# Antibody recognition of a bacterial SelT/SelW/SelH family protein

The target was a bacterial SelT/SelW/SelH family protein: MAARAAEDLFTEFKSGIESMKLIAAGGGRFEVVVDGNLIYSKAETGRHAEEGELVRLVAEATGMVPKSMEAVA

The starting antibody Fv, numbered sequentially along each chain: VH: EVQLVESGAEVKKPGSSVKVSCMASGGTFRRSTISWVRQAPGQGLEWMGGIIRARGTANYAQKFQGRVTITADASTSTVYMELSSLRSEDTAVYYCARAMVLIRGSRIHYGLDVWGQGTTVTVSS VL: QSALTQPASLSGSPGQSITISCSGSSSDVGGGYGVSWYQQHPGKAPKLIIYDVSKRPSGVSDRLSGSKSGTTASLTISGLQAEDEADYYCSSHAGPLNIVFGGGTKLTVL

Modelled complex:
């Protein structure tokens, strides 16, 4: 779970991310912090992150455009 | 607090080029998407183009294709807009603006949430 | 080639509500792209007041609201005040990183 989240975020943002903290602790805790911002907390949503959700949340929090969405129409 | 500071006013002759800079202070500006918008005296806002700074990808409005180049310095928080083959109708205030990113399905839409103070470019003989 | 159409001017009296329209194509205004609104006072840079059709940035008064129906987006200003006298622009997208502005509306508060 944490490894997939890290892979997805680095695939889409690469060097654009300055820091990432993934907390996967006992009691089913899962939190994602990017550049010091809390991006996702399982305790707050009560569920696992959905496909593409973490990428969207990082993009909206940082103003970065995901690599997969940079295509010119 | 992100702030955008543009280079000073320019007076240019027809046929020349102008290069306006946009420097950010604060925040994570170096990875943000930057747009350039101009406004001729007494006229409305006109989008010229934009750049995704992290990847150096630029896109331009059709009207300006071939005349405008938008670049970013990889080592600084500075974006440049160069407009060539200047004409009197290019007399305008040129703004840079940071775009906030909103993802809706497979699409991105942008709101320009931080603006520079504007750079006046006057083209006259 | 999308064109966003706004009335050139509108006026209202203090305390009234006014609505500024922004009409576009079904692919952009009526589609999946959001609409943004900007307020510009004389000699100043534009300020984002509405994004994603109806959302307000932090610090923007709740007297300002946005909506859309079909291919028309609307900005409503309730309880008009003198400081609302400004130019207003809508914007939408013609594609990724390809922004289109409306022609602008001059709002006068009498």
């Amino acid at each position: 779970m944490a490894a997939r989240a890290a892979e997805d975020l680095f695939t889409e943002f690469k060097s654009g991310i300055e820091s990432m903290k993934l907390i996967a602790a006992g009691g089913g805790r899962f939190e994602v912090v990017v550049d010091g911002n809390l991006i996702y907390s399982k305790a707050e949503t009560g569920r696992h992150a959905e496909e593409g959700e973490l990428v969207r949340l990082v993009a909206e929090a940082t103003g970065m455009v995901p690599k997969s969405m940079e295509a010119v129409a | 607090e992100v702030q955008l500071v543009e280079s000073g006013a320019e007076v240019k002759k027809p046929g020349s080029s102008v290069k306006v800079s946009c420097m950010a202070s604060g925040g994570t500006f170096r990875r943000s998407t930057i747009s350039w918008v101009r406004q001729a005296p007494g006229q409305g806002l006109e989008w010229m183009g934009g750049i995704i700074r992290a990847r150096g990808t630029a896109n331009y409005a059709q009207k300006f294709q071939g005349r405008v180049t938008i670049t970013a310095d990889a080592s600084t928080s500075t974006v440049y807009m160069e407009l060539s083959s200047l004409r009197s109708e290019d007399t305008a205030v040129y703004y840079c603006a940071r775009a906030m990113v909103l993802i809706r399905g497979s699409r991105i839409h942008y709101g320009l949430d931080v603006w520079g103070q504007g750079t006046t470019v006057t083209v006259s003989s | 080639q999308s064109a966003l159409t706004q009335p050139a001017s509108l006026s209202g009296s203090p305390g009234q509500s006014i609505t500024i329209s922004c009409s576009g194509s079904s692919s952009d205004v009526g589609g999946g792209y959001g609409v943004s609104w900007y307020q510009q006072h004389p000699g100043k840079a534009p300020k984002l007041i509405i994004y994603d059709v109806s959302k307000r940035p932090s610090g923007v008064s709740d007297r300002l609201s946005g909506s859309k129906s079909g291919t028309t987006a609307s900005l409503t200003i309730s309880g008009l005040q003198a400081e609302d006298e400004a130019d207003y622009y809508c914007s939408s997208h013609a594609g990724p990183l390809n922004i289109v502005f409306g022609g602008g509306t001059k709002l006068t508060v009498l």

All structures, and all judgments of whether a change strengthened, weakened or preserved binding, were computed rather than measured.

## CDR-H2 and the target's Glu70

Consider first H:Arg55Asp/H:Leu102Asn, which left predicted binding about the same (H: and L: mark the antibody's heavy and light chains; unprefixed residues are the target's). H:Arg55, in CDR-H2, had formed a salt bridge with Glu70, packed against Lys67 and Glu70, and hydrogen-bonded to the Glu12 backbone. Aspartate merely grazed Gly16, and several packing contacts elsewhere disappeared. In CDR-H3, asparagine gained a hydrogen bond to Glu60, which leucine had only brushed, perhaps offsetting those losses. The starting design remained the current lead.

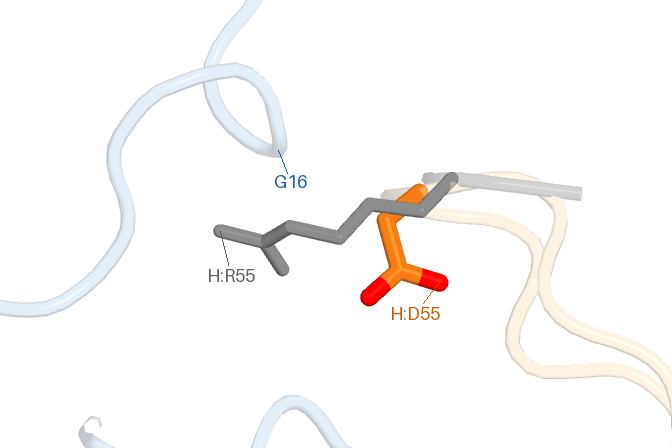
H:Arg55Asp near Gly16, with the old binder laid onto the new pose; in close-ups, old side chains are gray, new ones orange and target residues blue. Each close-up shows one of several predicted models, with close polar atoms joined by dashes; the text goes by what most predictions agree on, which may be fewer bonds.

After H:Thr57Asn/H:Leu102Trp, the antibody was predicted to bind more loosely. Neither original residue had engaged the target much, yet the variant could not be placed on it reliably. A bulky indole beside Glu60 or altered geometry in CDR-H2 could have been responsible, and the pair was dropped.

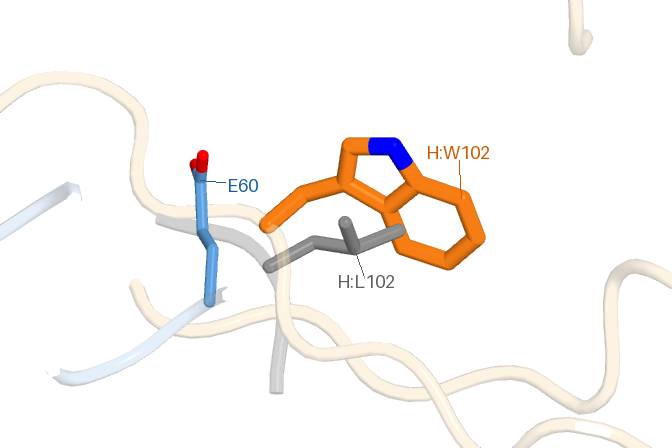
H:Leu102Trp beside the target's Glu60.

The computed verdict on H:Arg55Trp/H:Ala58Thr was improved binding. Tryptophan gave up arginine's salt bridge and its bond to Glu12, but kept the packing on Lys67 and Glu70, added Lys14 and Pro66, and hydrogen-bonded to the Val65 backbone. Nearby, H:Thr57 gained a hydrogen bond to Glu70. An indole can lie against the aliphatic stems of charged residues while donating a hydrogen bond, which plausibly suited this surface. H:58 made no steady contact before or after, although an indirect contribution remained possible. This variant became the current lead.

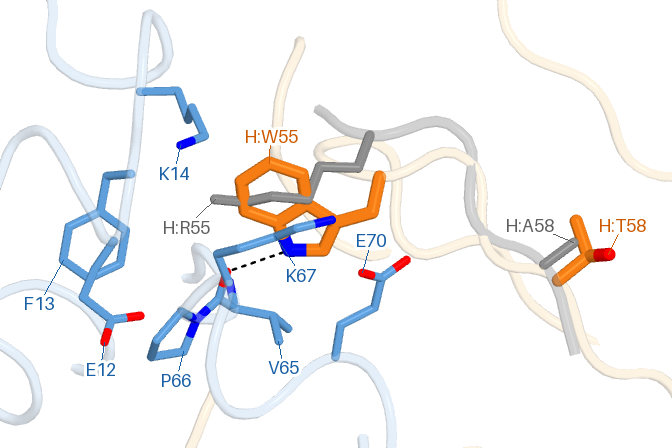
H:Arg55Trp/H:Ala58Thr with the target's Glu12, Lys14, Val65, Pro66, Lys67 and Glu70.

## CDR-H3 and the neighboring loops

Following H:Val101Ile, the antibody was expected to bind more weakly. Valine in CDR-H3 had rested on Gly63, and isoleucine reached Ala59 and Val65 as well. However, H:Trp55 lost Pro66, H:Tyr110 lost Ala73, and L:Pro96 lost Val72. One extra methylene apparently bought local contact at the expense of the wider fit, so valine stayed.

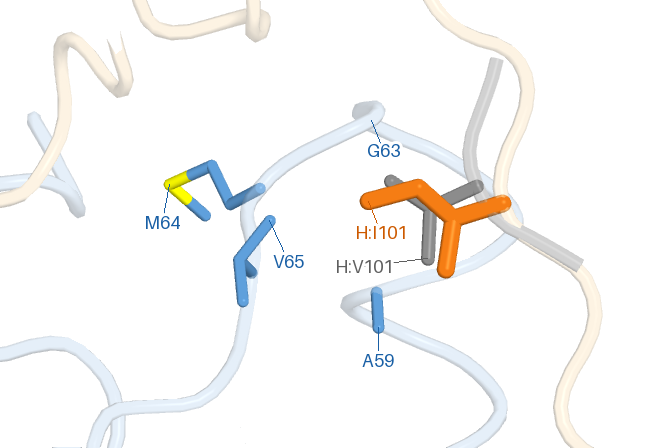
H:Val101Ile with the target's Ala59, Gly63, Met64 and Val65.

Next came H:Ile103Ala/H:Ser106Thr, which sharply reduced predicted binding. H:Ile103 had packed against Arg56, Pro66 and Met69 while its backbone hydrogen-bonded to Glu60; H:Ser106 had only skimmed Met69 and Val72. No dependable binding pose emerged. Removing most of a well-packed side chain was a plausible cause, but the threonine could also have mattered, and neither was kept.

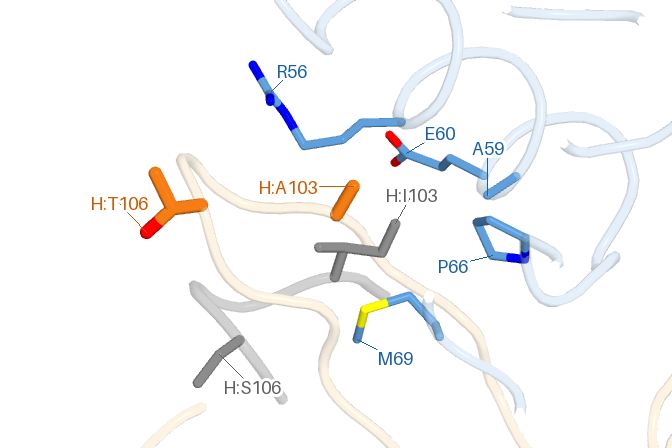
H:Ile103Ala/H:Ser106Thr with the target's Arg56, Ala59, Glu60, Pro66 and Met69.

After H:Thr57Tyr alone, modelled binding was far looser. Threonine had supplied a hydrogen bond to Glu70, whereas the tyrosine variant had no convincing placement. Tyrosine also carries a hydroxyl, but at the end of a long, rigid ring. Together with the earlier asparagine variant, this suggested a need for threonine's compact, branched shape, and it was retained.

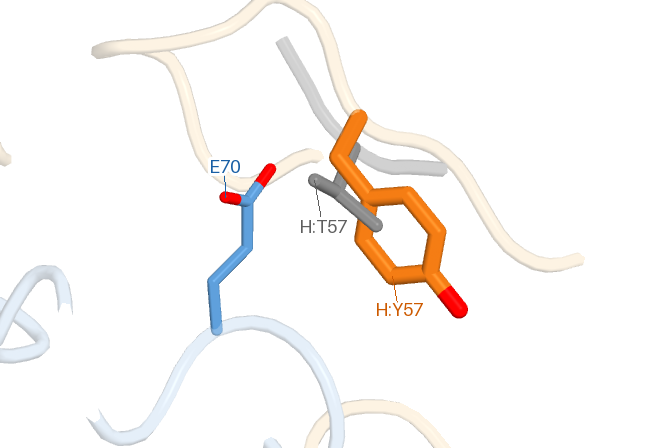
H:Thr57Tyr near the target's Glu70, with the variant laid onto the earlier design's pose.

For H:Val101Asn/L:Pro96Leu, the predicted verdict was much worse binding. The pair replaced the valine on Gly63 with a polar amide, and the CDR-L3 proline on Val72 and Ala73 with a larger, more flexible residue. The complex could no longer be modelled with confidence. Either substitution might have disturbed a close nonpolar fit, and both were discarded.

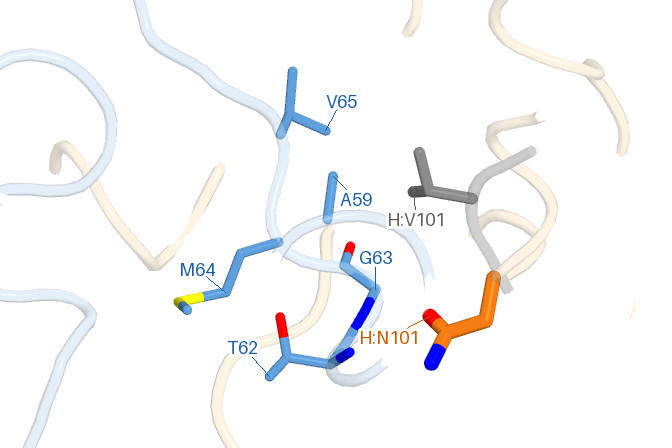
H:Val101Asn with the target's Ala59, Thr62, Gly63, Met64 and Val65.

Following H:Ala99Met/L:Pro96Gly, computed binding weakened. In CDR-H3, methionine made no steady contact where alanine had grazed Gly63. Glycine formed a backbone-to-backbone hydrogen bond with Ala73 but surrendered proline's packing on Val72 and Ala73. Losing the ring may also have loosened CDR-L3, though methionine's share was unresolved. The current lead stood.

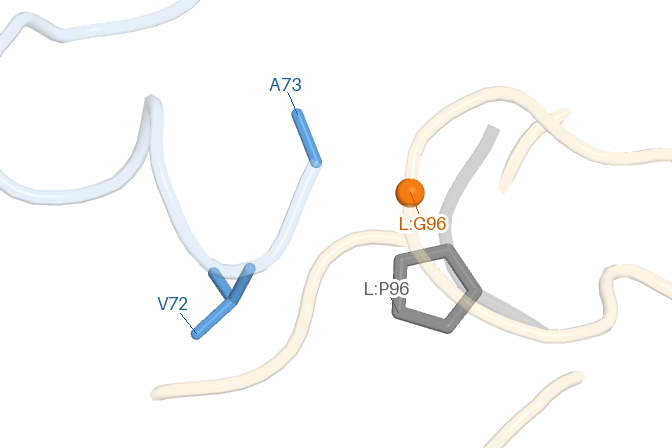
L:Pro96Gly beside the target's Val72 and Ala73.

## CDR-H1, CDR-H2 and the surface around Met64

Consider H:Thr28Asp/H:Ala54Leu, which strengthened predicted binding. Leucine packed on Met64 from a CDR-H2 position where alanine had made no steady contact. In CDR-H1, threonine had barely reached Asp35 and Thr62, and aspartate now lay near the like-charged Glu18, ordinarily a liability. H:Arg31 regained a salt bridge to Asp35 and a hydrogen bond to the Gly16 backbone, and H:Thr57 added packing on Glu70, although H:Trp55 lost Pro66. The new hydrophobic contact offered the simplest explanation, but the substitutions were not tested separately. Both entered the current lead.

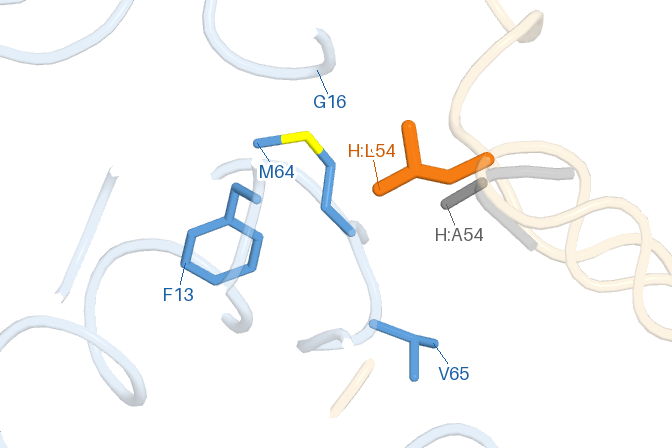
H:Ala54Leu with the target's Phe13, Gly16, Met64 and Val65.

After H:Trp55Asn/H:Leu102Ser, the antibody was expected to bind far more loosely. Tryptophan had by now spanned Phe13, Lys14, Lys67 and Glu70 while bonding to the Val65 backbone; asparagine offered just a hydrogen bond to Glu70. Serine scarcely reached Glu60, against which leucine had come to pack. H:Ile52 also lost Val65, H:Leu54 lost Met64, and H:Thr57 lost its bond to Glu70. The indole may therefore have been supporting its CDR-H2 neighbors in this lead, although serine could have shared the blame. The pair was rejected.

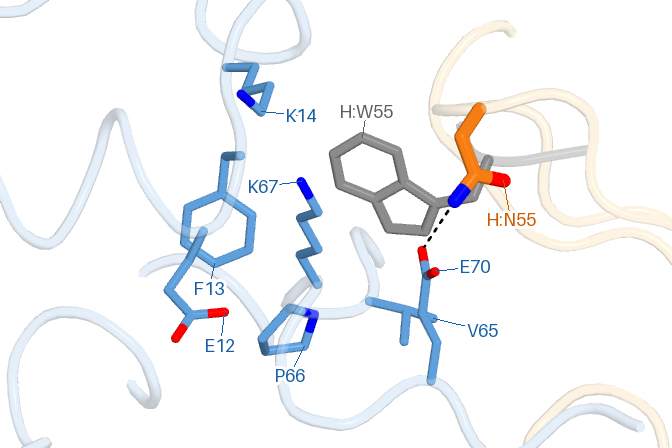
H:Trp55Asn with the target's Phe13, Lys14, Val65, Lys67 and Glu70.

The modelled verdict on H:Thr33Lys/H:Thr57Phe was greatly worsened binding, with no trustworthy pose. Lysine brought a long, charged side chain to a CDR-H1 site that had lightly touched the uncharged Gly63 and Val65. Phenylalanine removed the hydroxyl that bonded to Glu70, echoing the tyrosine result. Both threonines stayed.

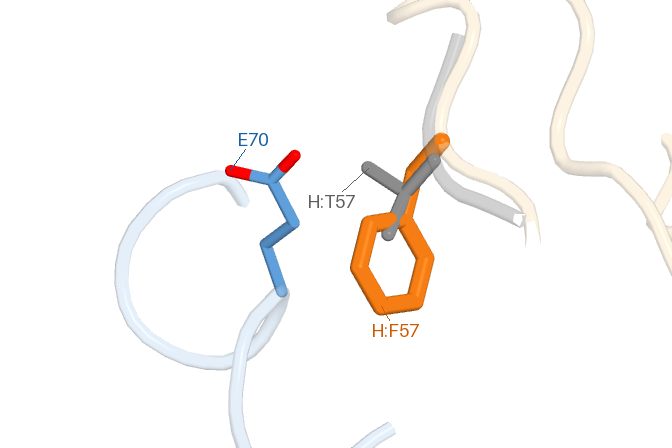
H:Thr57Phe near the target's Glu70, with the variant laid onto the earlier design's pose.

Following H:Arg31Tyr/H:Ile103Tyr, predicted binding fell steeply, and the antibody's placement became uncertain. Arginine had paired with Asp35, bonded to the Gly16 backbone and packed on Gly16 and Met64; neutral tyrosine could not reproduce the salt bridge. The other tyrosine put a polar-tipped ring where isoleucine had fitted among Arg56, Ala59, Pro66 and Met69. Either could have explained the loss, and neither was adopted.

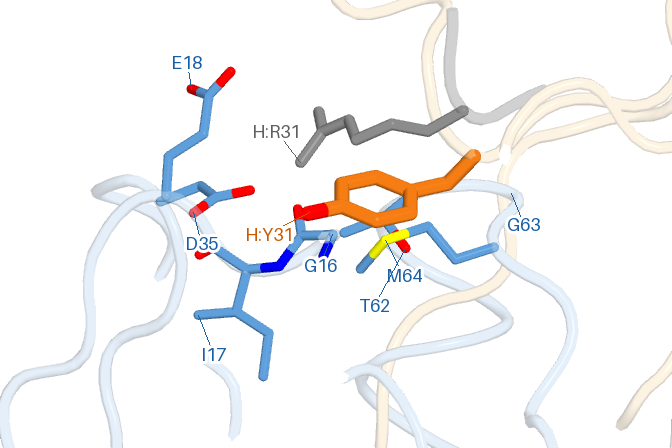
H:Arg31Tyr with the target's Gly16, Glu18, Asp35 and Met64, the variant laid onto the earlier design's pose.

Then came H:Leu54Val/H:Ile103Phe, which lowered predicted binding. Valine still reached Met64. Phenylalanine kept the backbone bond to Glu60 and packed on Arg56, Ala59 and Glu60, but abandoned Pro66 and Met69. H:Ile108 lost Val65 and L:Pro96 lost Val72, although H:Ile52 gained Glu70. The flat ring seemed a poorer match than isoleucine, with a cost from the shorter valine also possible. The current lead was unchanged.

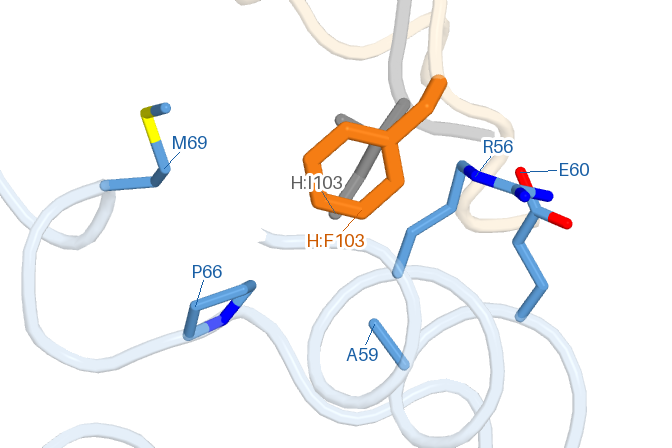
H:Ile103Phe with the target's Arg56, Ala59, Glu60, Pro66 and Met69.

After H:Phe29Ile, the antibody was predicted to bind more tightly. Neither side chain made steady contact with the target, so the contacts did not explain the gain. This position commonly packs inward beneath CDR-H1, and isoleucine may have adjusted how the loop presented H:Arg31. The variant became the current lead.

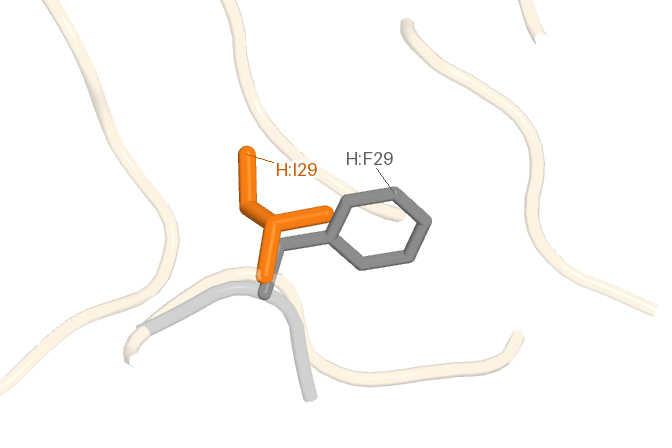
H:Phe29Ile, with no target residue close enough to be drawn.

## The target's Val65 to Ala73 segment

For H:Ser106Thr/H:Tyr110His, the computed verdict was much weaker binding. In CDR-H3, serine had just touched Met69 and tyrosine had packed on Val65; the variant yielded no reliable complex. Histidine's smaller, more polar ring may have covered valine poorly. However, H:Ser106Thr had also appeared in an earlier large loss and remained suspect. Both were set aside.

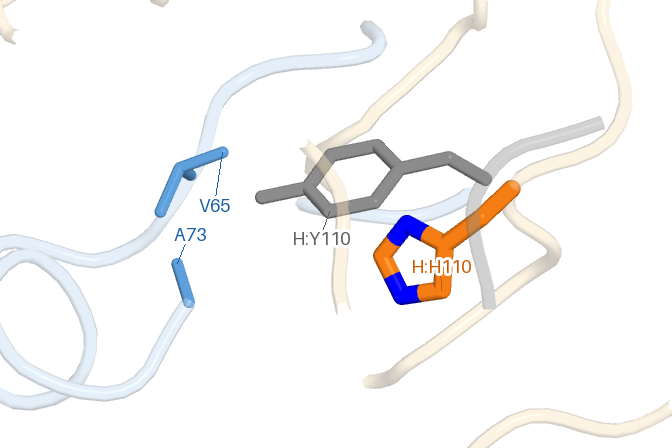
H:Tyr110His near the target's Val65 and Ala73, with the variant laid onto the earlier design's pose.

Following L:Pro96Tyr, modelled binding was far weaker. Proline had rested against Val72, and with tyrosine no credible pose was found. Since the leucine and glycine variants had also fared worse, proline's compact ring and constrained backbone probably both suited this site. Proline was kept.

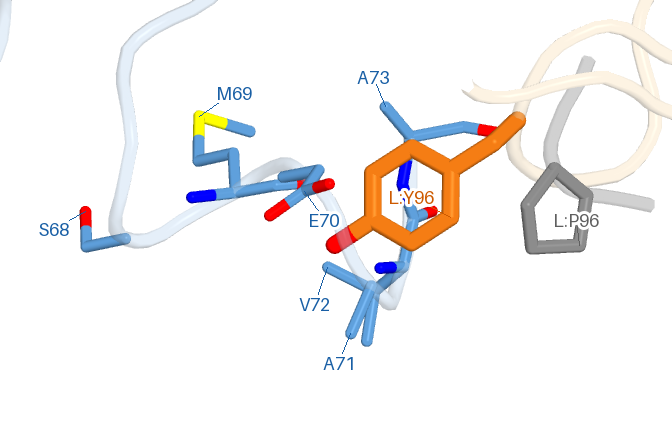
L:Pro96Tyr beside target residues Ser68 to Ala73, with the variant laid onto the earlier design's pose.

Consider H:Leu54Arg/H:Ile103Leu, which greatly reduced predicted binding. Arginine exchanged the packing on Met64 for contact with Gly16 and hydrogen bonds to Ser15 and the Phe13 backbone. Leucine at H:103 preserved all of isoleucine's packing partners but lost the backbone bond to Glu60. The new polar contacts apparently could not repay these losses, whose separate costs were unknown. The pair was not retained.

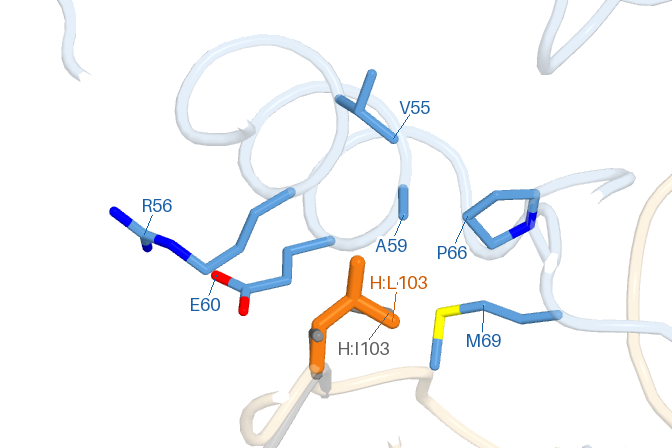
H:Ile103Leu with the target's Val55, Arg56, Ala59, Glu60, Pro66 and Met69.

## The interface as a whole

The best design combined H:Thr28Asp/H:Phe29Ile/H:Ala54Leu/H:Arg55Trp/H:Ala58Thr. It had a confidently modelled interface and far better predicted binding than the starting antibody.

Its sequence was: VH: EVQLVESGAEVKKPGSSVKVSCMASGGDIRRSTISWVRQAPGQGLEWMGGIIRLWGTTNYAQKFQGRVTITADASTSTVYMELSSLRSEDTAVYYCARAMVLIRGSRIHYGLDVWGQGTTVTVSS VL: QSALTQPASLSGSPGQSITISCSGSSSDVGGGYGVSWYQQHPGKAPKLIIYDVSKRPSGVSDRLSGSKSGTTASLTISGLQAEDEADYYCSSHAGPLNIVFGGGTKLTVL

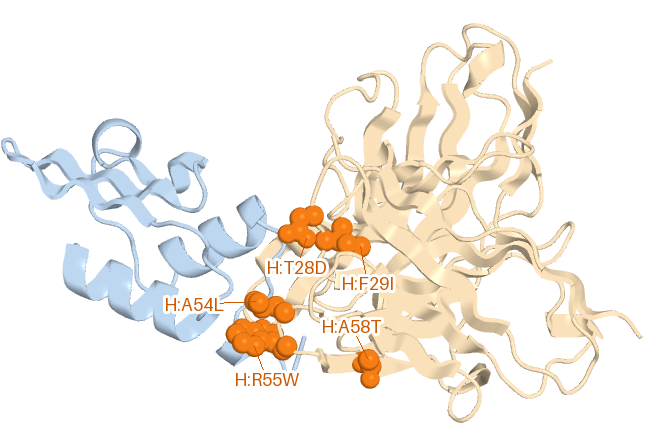
The whole final complex, with the target pale blue, the binder pale orange and side chains that differ from the start as orange spheres.

The predictions favored close, largely nonpolar coverage of the target from Gly63 to Val72. In CDR-H2, this meant leucine at H:54 on Met64 and tryptophan at H:55, spanning Phe13, Lys14, Lys67 and Glu70 while bonding to the Val65 backbone. In CDR-H3, it meant a small valine at H:101 against Ala59 and Gly63, and isoleucine at H:103 among Arg56, Ala59, Pro66 and Met69. H:Ile52, H:Ile108 and H:Tyr110 surrounded Val65, and L:Pro96 met Val72.

The favored polar contacts joined H:Arg31 to Asp35 and Gly16, H:Thr57 to Glu70, and the H:103 backbone to Glu60. Away from the target, isoleucine was preferred to phenylalanine at H:29.

The clearest things to avoid, each tested alone, were tyrosine at H:57 or L:96 and even the modest enlargement of H:101 to isoleucine. Paired substitutions also argued, less decisively, against replacing H:Ile103 or trading the packing at H:54 and H:55 for polar side chains. Overall, the predictions favored added bulk where it reached uncovered surface and left the neighboring contacts largely intact.